The target was a deazaflavin-dependent nitroreductase family protein from the Terrabacteria group.

Target sequence: MNPTDSPIDWVAKHIKEYIETDGRKGHRRWGVTTLLLITRGRRSGLPRRTALIYGTDGERLVVVGSNGGADAHPAWYLNLLAEPSAHVQVGAEQFAVTAVEAEGEERERLWEMMAGLWADYERYRTGTSRAIPVVVLERAGPSAG

Starting antibody Fv, numbered sequentially along each chain: VH: QVQLQESGPGLVKPSETLSLTCTVSGFSVTSRFLHWVRQAPGKGLEWLGVITSNGQIFYNTPFTSRLTISVDTSKNQFSLKLSSVTAADTAVYYCARSNASALAHWGQGTLVTVSS VL: EIVLTQSPDFQSVTPKEKVTITCRASQSVGYGLHWYQQKPDQSPKLLIKHADILESGIPSRFSGSGSGTDFTLTINSLEAEDAATYYCQQAQFYPRTFGQGTKLEIK

Co-folded model of the target and the binder:
Amino acid sequence: MNPTDSPIDWVAKHIKEYIETDGRKGHRRWGVTTLLLITRGRRSGLPRRTALIYGTDGERLVVVGSNGGADAHPAWYLNLLAEPSAHVQVGAEQFAVTAVEAEGEERERLWEMMAGLWADYERYRTGTSRAIPVVVLERAGPSAG
Amino acid sequence: QVQLQESGPGLVKPSETLSLTCTVSGFSVTSRFLHWVRQAPGKGLEWLGVITSNGQIFYNTPFTSRLTISVDTSKNQFSLKLSSVTAADTAVYYCARSNASALAHWGQGTLVTVSS
Amino acid sequence: EIVLTQSPDFQSVTPKEKVTITCRASQSVGYGLHWYQQKPDQSPKLLIKHADILESGIPSRFSGSGSGTDFTLTINSLEAEDAATYYCQQAQFYPRTFGQGTKLEIK
């Protein structure tokens, strides 16, 4: 199953299993690692949860706003632009993060890493005119709320 | 200009460790994913493993207990060690660099023969 | 592990003919499928990346198509220098895997 072909159905099933097993099913899947991201909805103010493939850069987590190759940015990215504080679940561990968009040479290095982990990212890049964001998630302290 | 070159002994005795080094130029060993691929005589290509730009390593399943991939940033090299070799490990060994998962750059290959 | 099965294993072809080679994956790999050419005693050379993107410097007679589980490499108007073994490789999942190869010979 290609994660980008049926994002609603596979995402919902993946998230449910991830939560129910405390990440034992879902953290490692399809030869990659995934996390759950909880952002504050920029219009509603309500929590929004999604599942993303992630890579690591030292202790930092890296995610890609490919939106399956769509021309519009994914909602989670727009939410992070409005409020960069968020929460993640990585396997069994849950913690607060702060999002920073990678730019310049760092973006290029991290893109190469993510496209090396998940080949479809490069296909999405060539198939859309928007610059696909690369977002770094840095662990925040417990008071980041 | 991107270049990769394998080096190491061409003959290894059974039960010993096969050790190869790939020297790269035109890029830093930490900037791209670096792969080992081999090809037994008359056979197809077999992917052995990769070290990622952030130091993560993936091995092909049959090799997880015998294969070590490492990098030496000071020499701009990465290496392969395959322990407990047998005649079945006789092959041409390639190092390669991927760009966004595609293996765009390959070394010339080096034949390693496992023989008593 | 993703198994890639190429067809045919071997084909004897006449120059200027159109040649197709197929690669079938045991499960969907999206567009994460690459094609390589290998001539005797040479390293493999990347031809097509991400199913259908021609690598820089590769002649336009080569093309790729497909997604998911079924992929095709096409050589329009075969030339004698295209005698080689062709491999598909999936790069969507670890471990990476190659197809068994398709050898083309020129009549």
């Amino acid at each position: 199953m290609n994660p980008t072909d049926s994002p609603i159905d596979w995402v919902a099933k993946h998230i449910k299993e991830y939560i129910e097993t405390d990440g034992r099913k879902g953290h490692r899947r399809w030869g990659v690692t995934t996390l759950l991201l909880i952002t504050r909805g920029r219009r509603s103010g309500l929590p929004r949860r999604t599942a993303l493939i992630y890579g690591t850069d030292g202790e930092r987590l890296v995610v890609v706003g490919s939106n399956g190759g769509a021309d519009a940015h994914p909602a989670w990215y727009l939410n992070l632009l409005a409020e960069p504080s968020a929460h993640v679940q990585v396997g069994a561990e849950q913690f607060a993060v702060t999002a920073v968009e990678a730019e310049g040479e760092e973006r290029e290095r991290l893109w190469e890493m993510m496209a090396g982990l998940w080949a479809d990212y490069e296909r999405y890049r060539t198939g859309t005119s928007r610059a696909i964001p690369v977002v770094v998630l840095e662990r925040a302290g417990p008071s980041a709320g | 200009q991107v270049q990769l070159q394998e080096s190491g002994p061409g003959l290894v005795k059974p039960s010993e460790t096969l050790s190869l080094t790939c020297t790269v130029s035109g890029f830093s060993v930490t900037s791209r994913f670096l792969h080992w691929v081999r090809q037994a005589p008359g056979k197809g290509l077999e992917w052995l493993g990769v070290i990622t730009s952030n130091g993560q390593i993936f091995y092909n399943t049959p090799f997880t207990s015998r294969l070590t991939i490492s990098v030496d940033t000071s020499k701009n090299q990465f290496s392969l060690k395959l322990s407990s070799v047998t005649a079945a490990d006789t092959a041409v060994y390639y190092c390669a660099r991927s760009n966004a998962s595609a293996l765009a750059h390959w070394g010339q290959g080096t034949l390693v023969t496992v023989s008593s | 592990e993703i198994v890639l099965t190429q067809s045919p294993d071997f084909q004897s072809v006449t120059p200027k003919e159109k040649v197709t080679i197929t690669c079938r994956a045991s499960q969907s790999v999206g567009y994460g499928l690459h094609w390589y050419q290998q001539k005797p005693d040479q390293s493999p050379k990347l031809l097509i990346k991400h199913a259908d993107i021609l690598e820089s410097g590769i002649p336009s007679r080569f093309s790729g198509s497909g997604s998911g589980t079924d992929f095709t490499l096409t050589i329009n108007s075969l030339e004698a220098e295209d005698a080689a073994t062709y491999y598909c490789q999936q790069a969507q999942f670890y471990p990476r895997t190659f197809g068994q190869g398709t050898k083309l010979e020129i009549k």

Nothing here was measured experimentally; all structures and binding effects are computational predictions.

The first trial changed light-chain Gln92 to Arg, in CDR-L3, and the complex was predicted to be looser than that of the starting design, which remained the reference. Glutamine had rested against target Trp118 and Asp120, hydrogen-bonding to the Asp120 side chain and the backbone of Ala119 and Asp120. Arginine kept only the Trp118 contact, and light-chain Tyr94 lost its bond to the backbone of target Gly116. A positive charge might seem a natural partner for aspartate, but the shorter amide, both donor and acceptor, apparently fitted this site better.

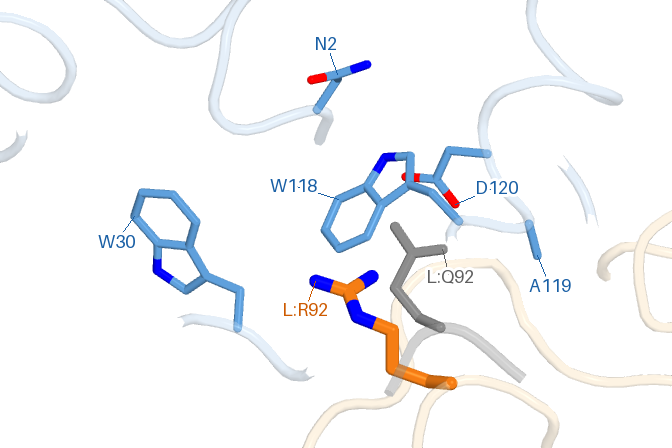
Light-chain Gln92 to Arg, with the old side chain gray, the new one orange, and target residues including Trp118, Ala119 and Asp120 blue. Here and below, any dashes link polar atoms that lie close in one sampled model; the text follows the consensus of the predictions, so the two can differ.

Given light-chain Ile53 to Leu, in CDR-L2, the next variant was expected to equal the reference in binding. Both isomers lay against Thr126 on a target helix, suggesting that this contact was indifferent to where the side chain branched. Isoleucine was retained.

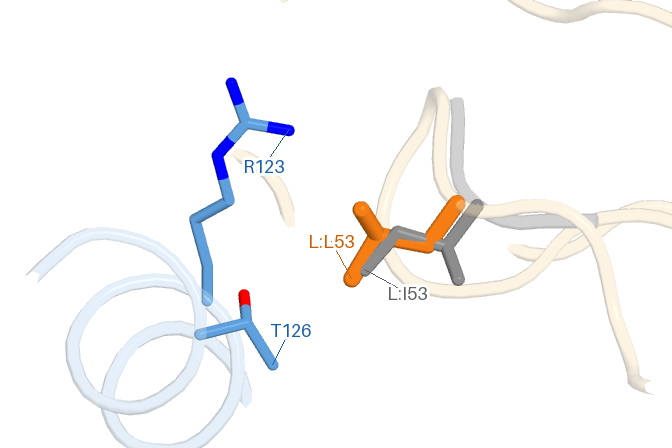
Light-chain Ile53 to Leu, beside target Arg123 and Thr126.

According to the model, heavy-chain Ser101 to Gly, in CDR-H3, severely impaired recognition. Serine had touched target Ala119, whereas the glycine variant could not be placed reliably on the target. Added loop flexibility was a possible cause, though there were no dependable new contacts to examine. The reference stood.

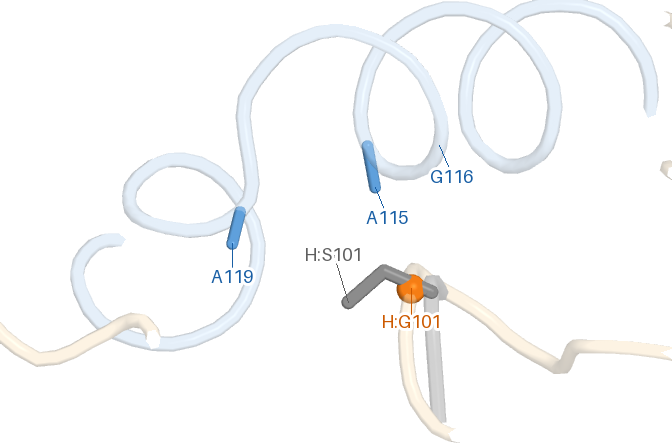
Heavy-chain Ser101 to Gly, with target Ala115, Gly116 and Ala119.

With light-chain Val29 to Tyr, in CDR-L1, the antibody was predicted to bind more tightly. Valine had only grazed target Asp120, and tyrosine made no persistent contact with the target. Nearby, however, the backbone of light-chain Gly32 gained a hydrogen bond to target Asp120. The larger residue may therefore have acted indirectly, by adjusting how its loop was presented. This variant became the reference.

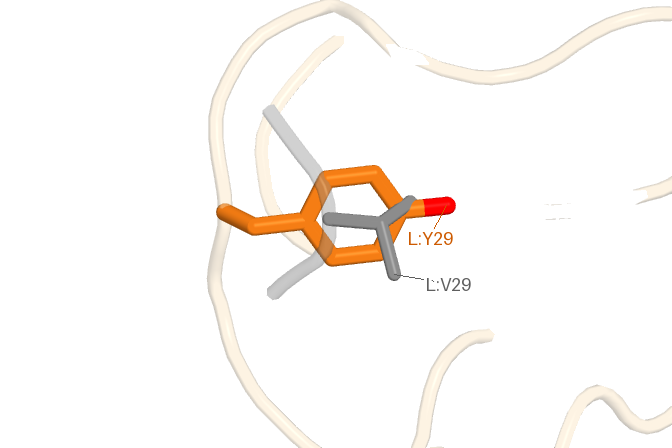
Light-chain Val29 to Tyr, with no target residue near enough to be shown.

The complex bearing heavy-chain Phe33 to Ile, in CDR-H1, was computed to be about as tight as the reference. The ring had covered Met113, Gly116 and Leu117 on a target helix; isoleucine met target Glu112 instead. Heavy-chain Ser53 gained packing and hydrogen bonds with target Arg109, while heavy-chain Asn54, Phe58 and Ser101 lost contacts with target Thr56, Leu117 and Ala119, respectively. Gains and losses seemingly balanced, and phenylalanine was kept.

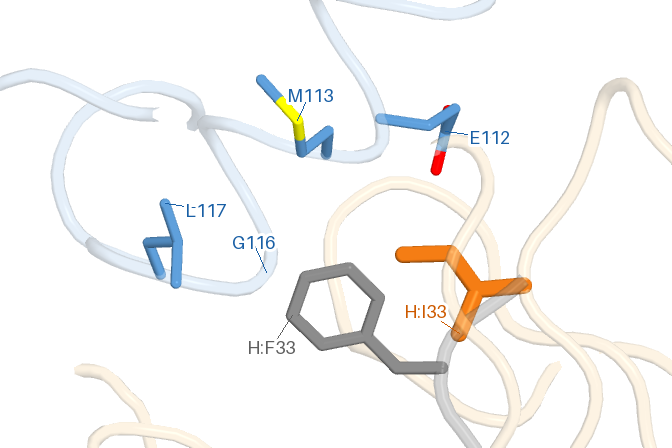
Heavy-chain Phe33 to Ile, with target Glu112, Met113, Gly116 and Leu117.

Given heavy-chain Ser101 to Phe, the variant was expected to fall far short of the reference in binding. Where serine had sat against target Ala119, there was now no trustworthy bound arrangement. A phenyl ring may have been too large for the space, although crowding could not explain the earlier glycine result. The substitution was discarded.

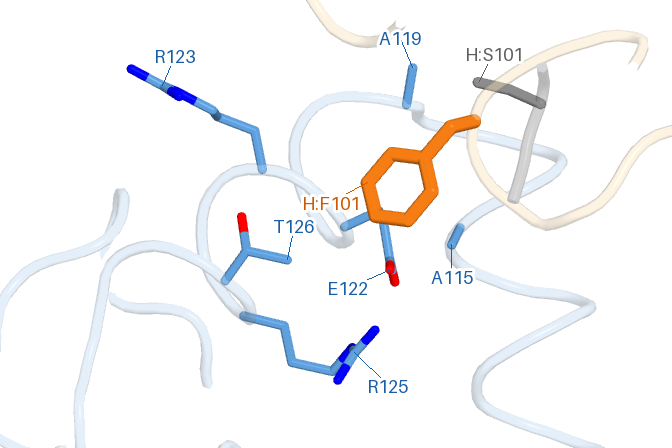
Heavy-chain Ser101 to Phe, overlaid on the earlier design's pose, with target residues including Ala115, Ala119, Glu122 and Arg123.

In the model, heavy-chain Phe33 to His greatly weakened recognition. Histidine preserved the packing with target Met113 and Gly116 and added a hydrogen bond to the Met113 backbone, but it no longer reached Leu117. The bond from light-chain Gly32 to target Asp120 also disappeared. The new hydrogen bond perhaps failed to repay the cost of setting a polar ring on a largely nonpolar patch. The reference was unchanged.

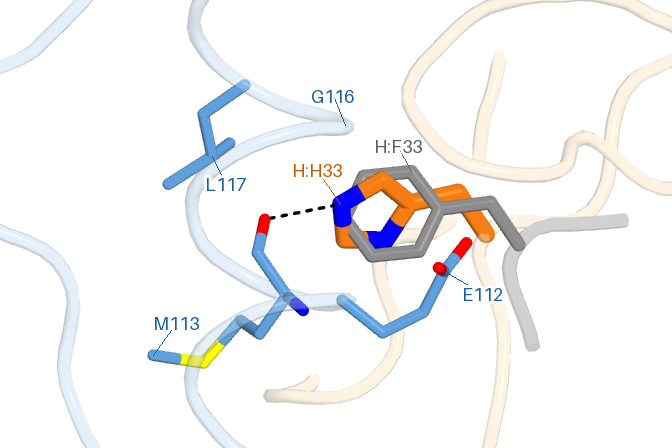
Heavy-chain Phe33 to His, near target Glu112, Met113, Gly116 and Leu117.

As for heavy-chain Phe33 to Leu, predicted binding was much looser. Leucine kept the ring's contacts with target Met113 and Gly116 but not Leu117, and heavy-chain Asn54 traded a hydrogen bond to target Thr56 for one to Arg109 and packing against Asp57. Hydrophobicity alone was evidently insufficient. Nor could the missing Leu117 contact be the whole explanation, since isoleucine had also lacked it, possibly compensated by a different rearrangement. Phenylalanine again stayed.

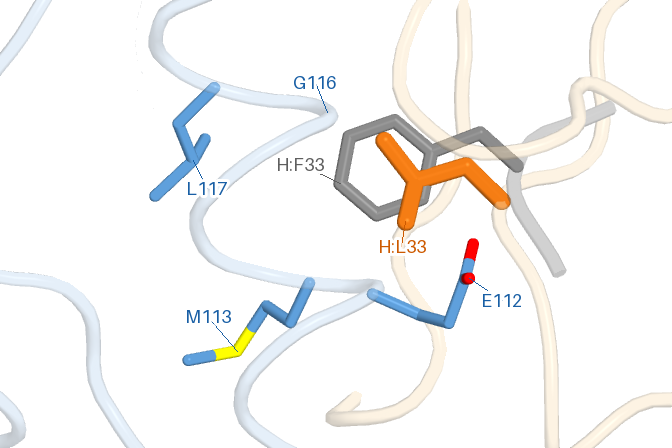
Heavy-chain Phe33 to Leu, alongside target Glu112, Met113, Gly116 and Leu117.

The complex carrying heavy-chain Ser98 to Lys, in CDR-H3, was predicted to be far looser than the reference. Serine had made only marginal contact with target Glu112, and the lysine variant had no well-defined binding mode, so contacts offered little explanation. The loop may have been unable to accommodate a long, charged side chain, even with a carboxylate nearby. Serine was retained.

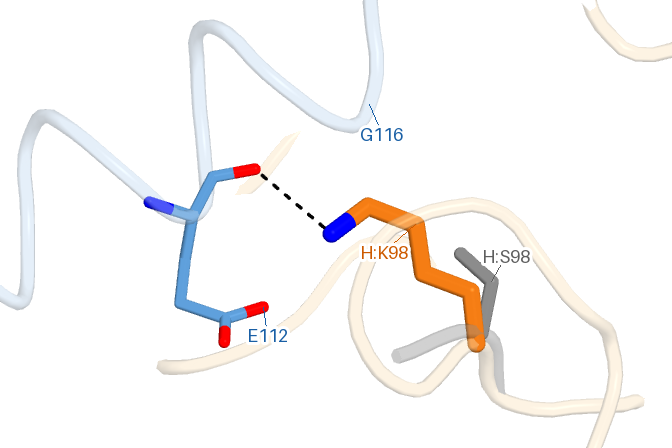
Heavy-chain Ser98 to Lys, with target Glu112 and Gly116.

Given light-chain Tyr94 to Phe, in CDR-L3, the variant was expected to surpass the reference in binding. In the reference, tyrosine lay against target Gly31 and Leu117 and hydrogen-bonded to the Gly116 backbone. Phenylalanine gave up that bond but kept the packing, extended it to target Val32, and formed a backbone-to-backbone hydrogen bond with target Trp30. Removing the hydroxyl plausibly freed the ring to settle between the target's loop and helix. The substitution joined light-chain Tyr29 in the new reference.

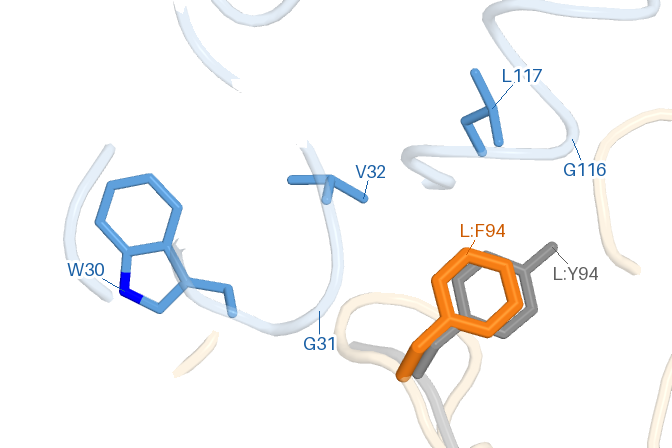
Light-chain Tyr94 to Phe, among target Trp30, Gly31, Val32, Gly116 and Leu117.

Per the model, light-chain Phe94 to Lys probably impaired recognition. Lysine hydrogen-bonded to the backbone of target Gly31, but forfeited the bond to Trp30 and the packing with Gly31, Val32 and Leu117. Heavy-chain Phe58 also parted from target Leu117. Together with the preceding trial, this suggested that the site valued nonpolar coverage above a polar tip. Phenylalanine remained.

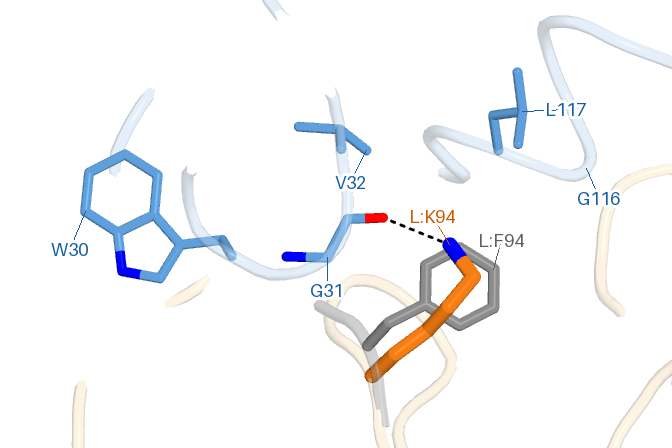
Light-chain Phe94 to Lys, with target Trp30, Gly31, Val32, Gly116 and Leu117.

With light-chain Tyr29 to Asn, the antibody was predicted to bind much like the reference. Either residue merely brushed target Asp120 in this comparison. Heavy-chain Asn54 gained packing with target Thr56, while light-chain His50 and Phe94 lost theirs with target Ala119 and Val32, respectively. An aromatic ring thus seemed unnecessary here, consistent with an indirect role for the position. Tyrosine was carried forward.

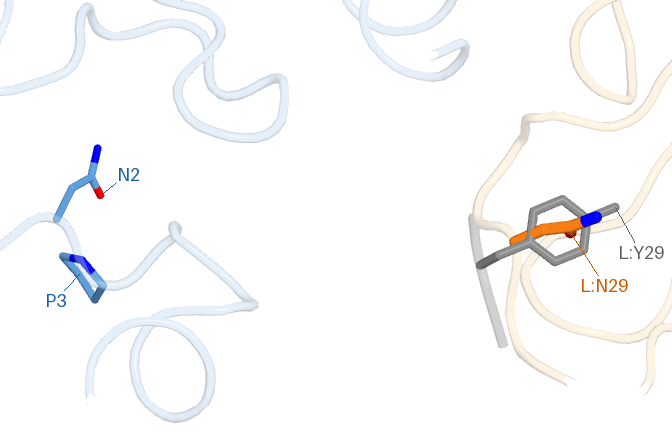
Light-chain Tyr29 to Asn, with target Asn2 and Pro3.

The complex bearing heavy-chain Ser101 to Leu was computed to be much looser than the reference. Serine's contact with target Ala119 gave way to an uncertain placement of the antibody, and the substitution was dropped. With glycine, phenylalanine and leucine all faring poorly, the position appeared to suit serine's combination of small size, polarity and backbone preferences.

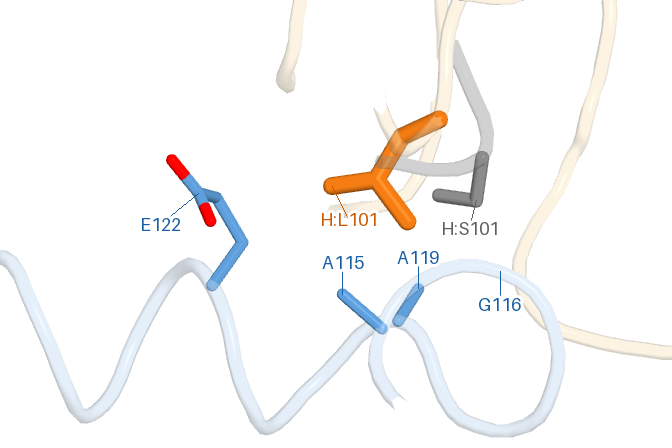
Heavy-chain Ser101 to Leu, near target Ala115, Gly116, Ala119 and Glu122.

Given light-chain Arg96 to Phe, in CDR-L3, the variant was expected to match the reference in binding. Arginine had hydrogen-bonded to the backbone of target Gly116 and Leu117, whereas phenylalanine scarcely reached Gly116. The salt bridge from heavy-chain Arg32 to target Glu112 was lost too, as was the packing of heavy-chain Phe58 and Ser101 against target Leu117 and Ala119. The contacts did not explain why these losses cost so little. Arginine was kept.

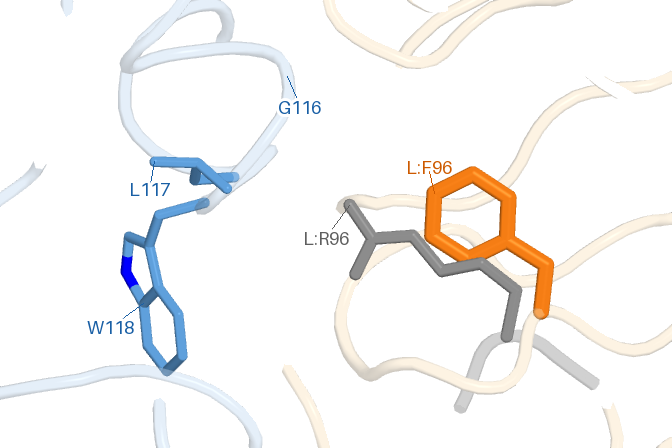
Light-chain Arg96 to Phe, beside target Gly116, Leu117 and Trp118.

According to the model, light-chain Phe93 to Val, also in CDR-L3, probably left recognition intact. The ring had leaned on target Trp30 and Trp118, while valine only skimmed Trp30 and Gly31. Heavy-chain Phe58 and Ser101 again lost their packing, and light-chain Gly32 its bond to target Asp120. The aromatic contacts appeared dispensable, though no compensating interaction was evident. The reference was not replaced.

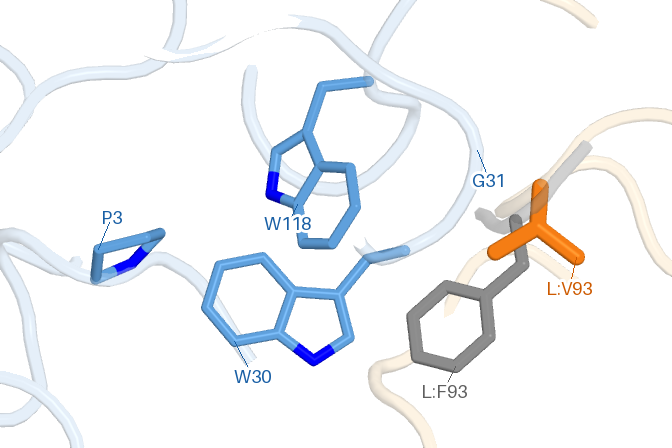
Light-chain Phe93 to Val, with target Pro3, Trp30, Gly31 and Trp118.

The best design overall combined light-chain Val29 to Tyr with light-chain Tyr94 to Phe. It was predicted to bind far better than the starting antibody, and its interface was modelled with confidence.

Final sequence: VH: QVQLQESGPGLVKPSETLSLTCTVSGFSVTSRFLHWVRQAPGKGLEWLGVITSNGQIFYNTPFTSRLTISVDTSKNQFSLKLSSVTAADTAVYYCARSNASALAHWGQGTLVTVSS VL: EIVLTQSPDFQSVTPKEKVTITCRASQSYGYGLHWYQQKPDQSPKLLIKHADILESGIPSRFSGSGSGTDFTLTINSLEAEDAATYYCQQAQFFPRTFGQGTKLEIK

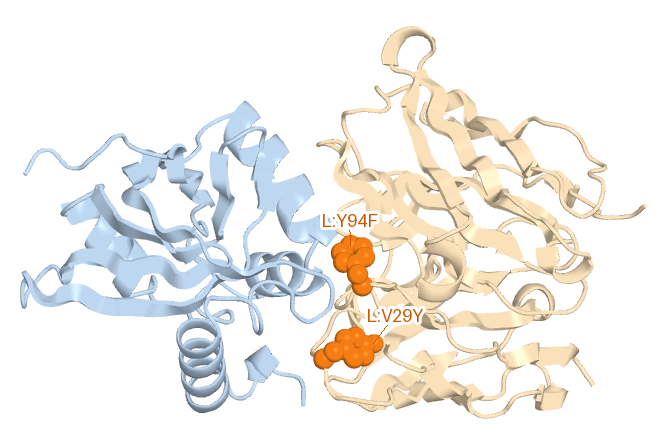
The whole final complex, with the target pale blue, the antibody pale orange, and the side chains that differ from the start as orange spheres.

For this target, the predictions favored a binder that covered the mostly helical stretch from Glu112 to Thr126 and the loop from Trp30 to Val32. The nonpolar surface around target Leu117 suited phenylalanine at light-chain 94 and heavy-chain 33, although isoleucine was tolerated at the latter with rearranged contacts. Target Ala119 and Asp120 suited neutral hydrogen-bonding partners, notably light-chain Gln92 and nearby backbone groups. Light-chain 29 favored tyrosine over valine, probably indirectly, with asparagine doing about as well as tyrosine, and CDR-H3 did best with serine at heavy-chain 98 and 101. Light-chain Asp52 paired with target Arg123, but its contribution was untested, while light-chain 53, 93 and 96 each accepted a nonpolar replacement without gain.

The predictions disfavored long cationic side chains at light-chain 92 and 94 or heavy-chain 98, histidine or leucine at heavy-chain 33, and either glycine or a bulky hydrophobic residue at heavy-chain 101. Fit and loop geometry seemed to matter more than adding a charge or an isolated hydrogen bond.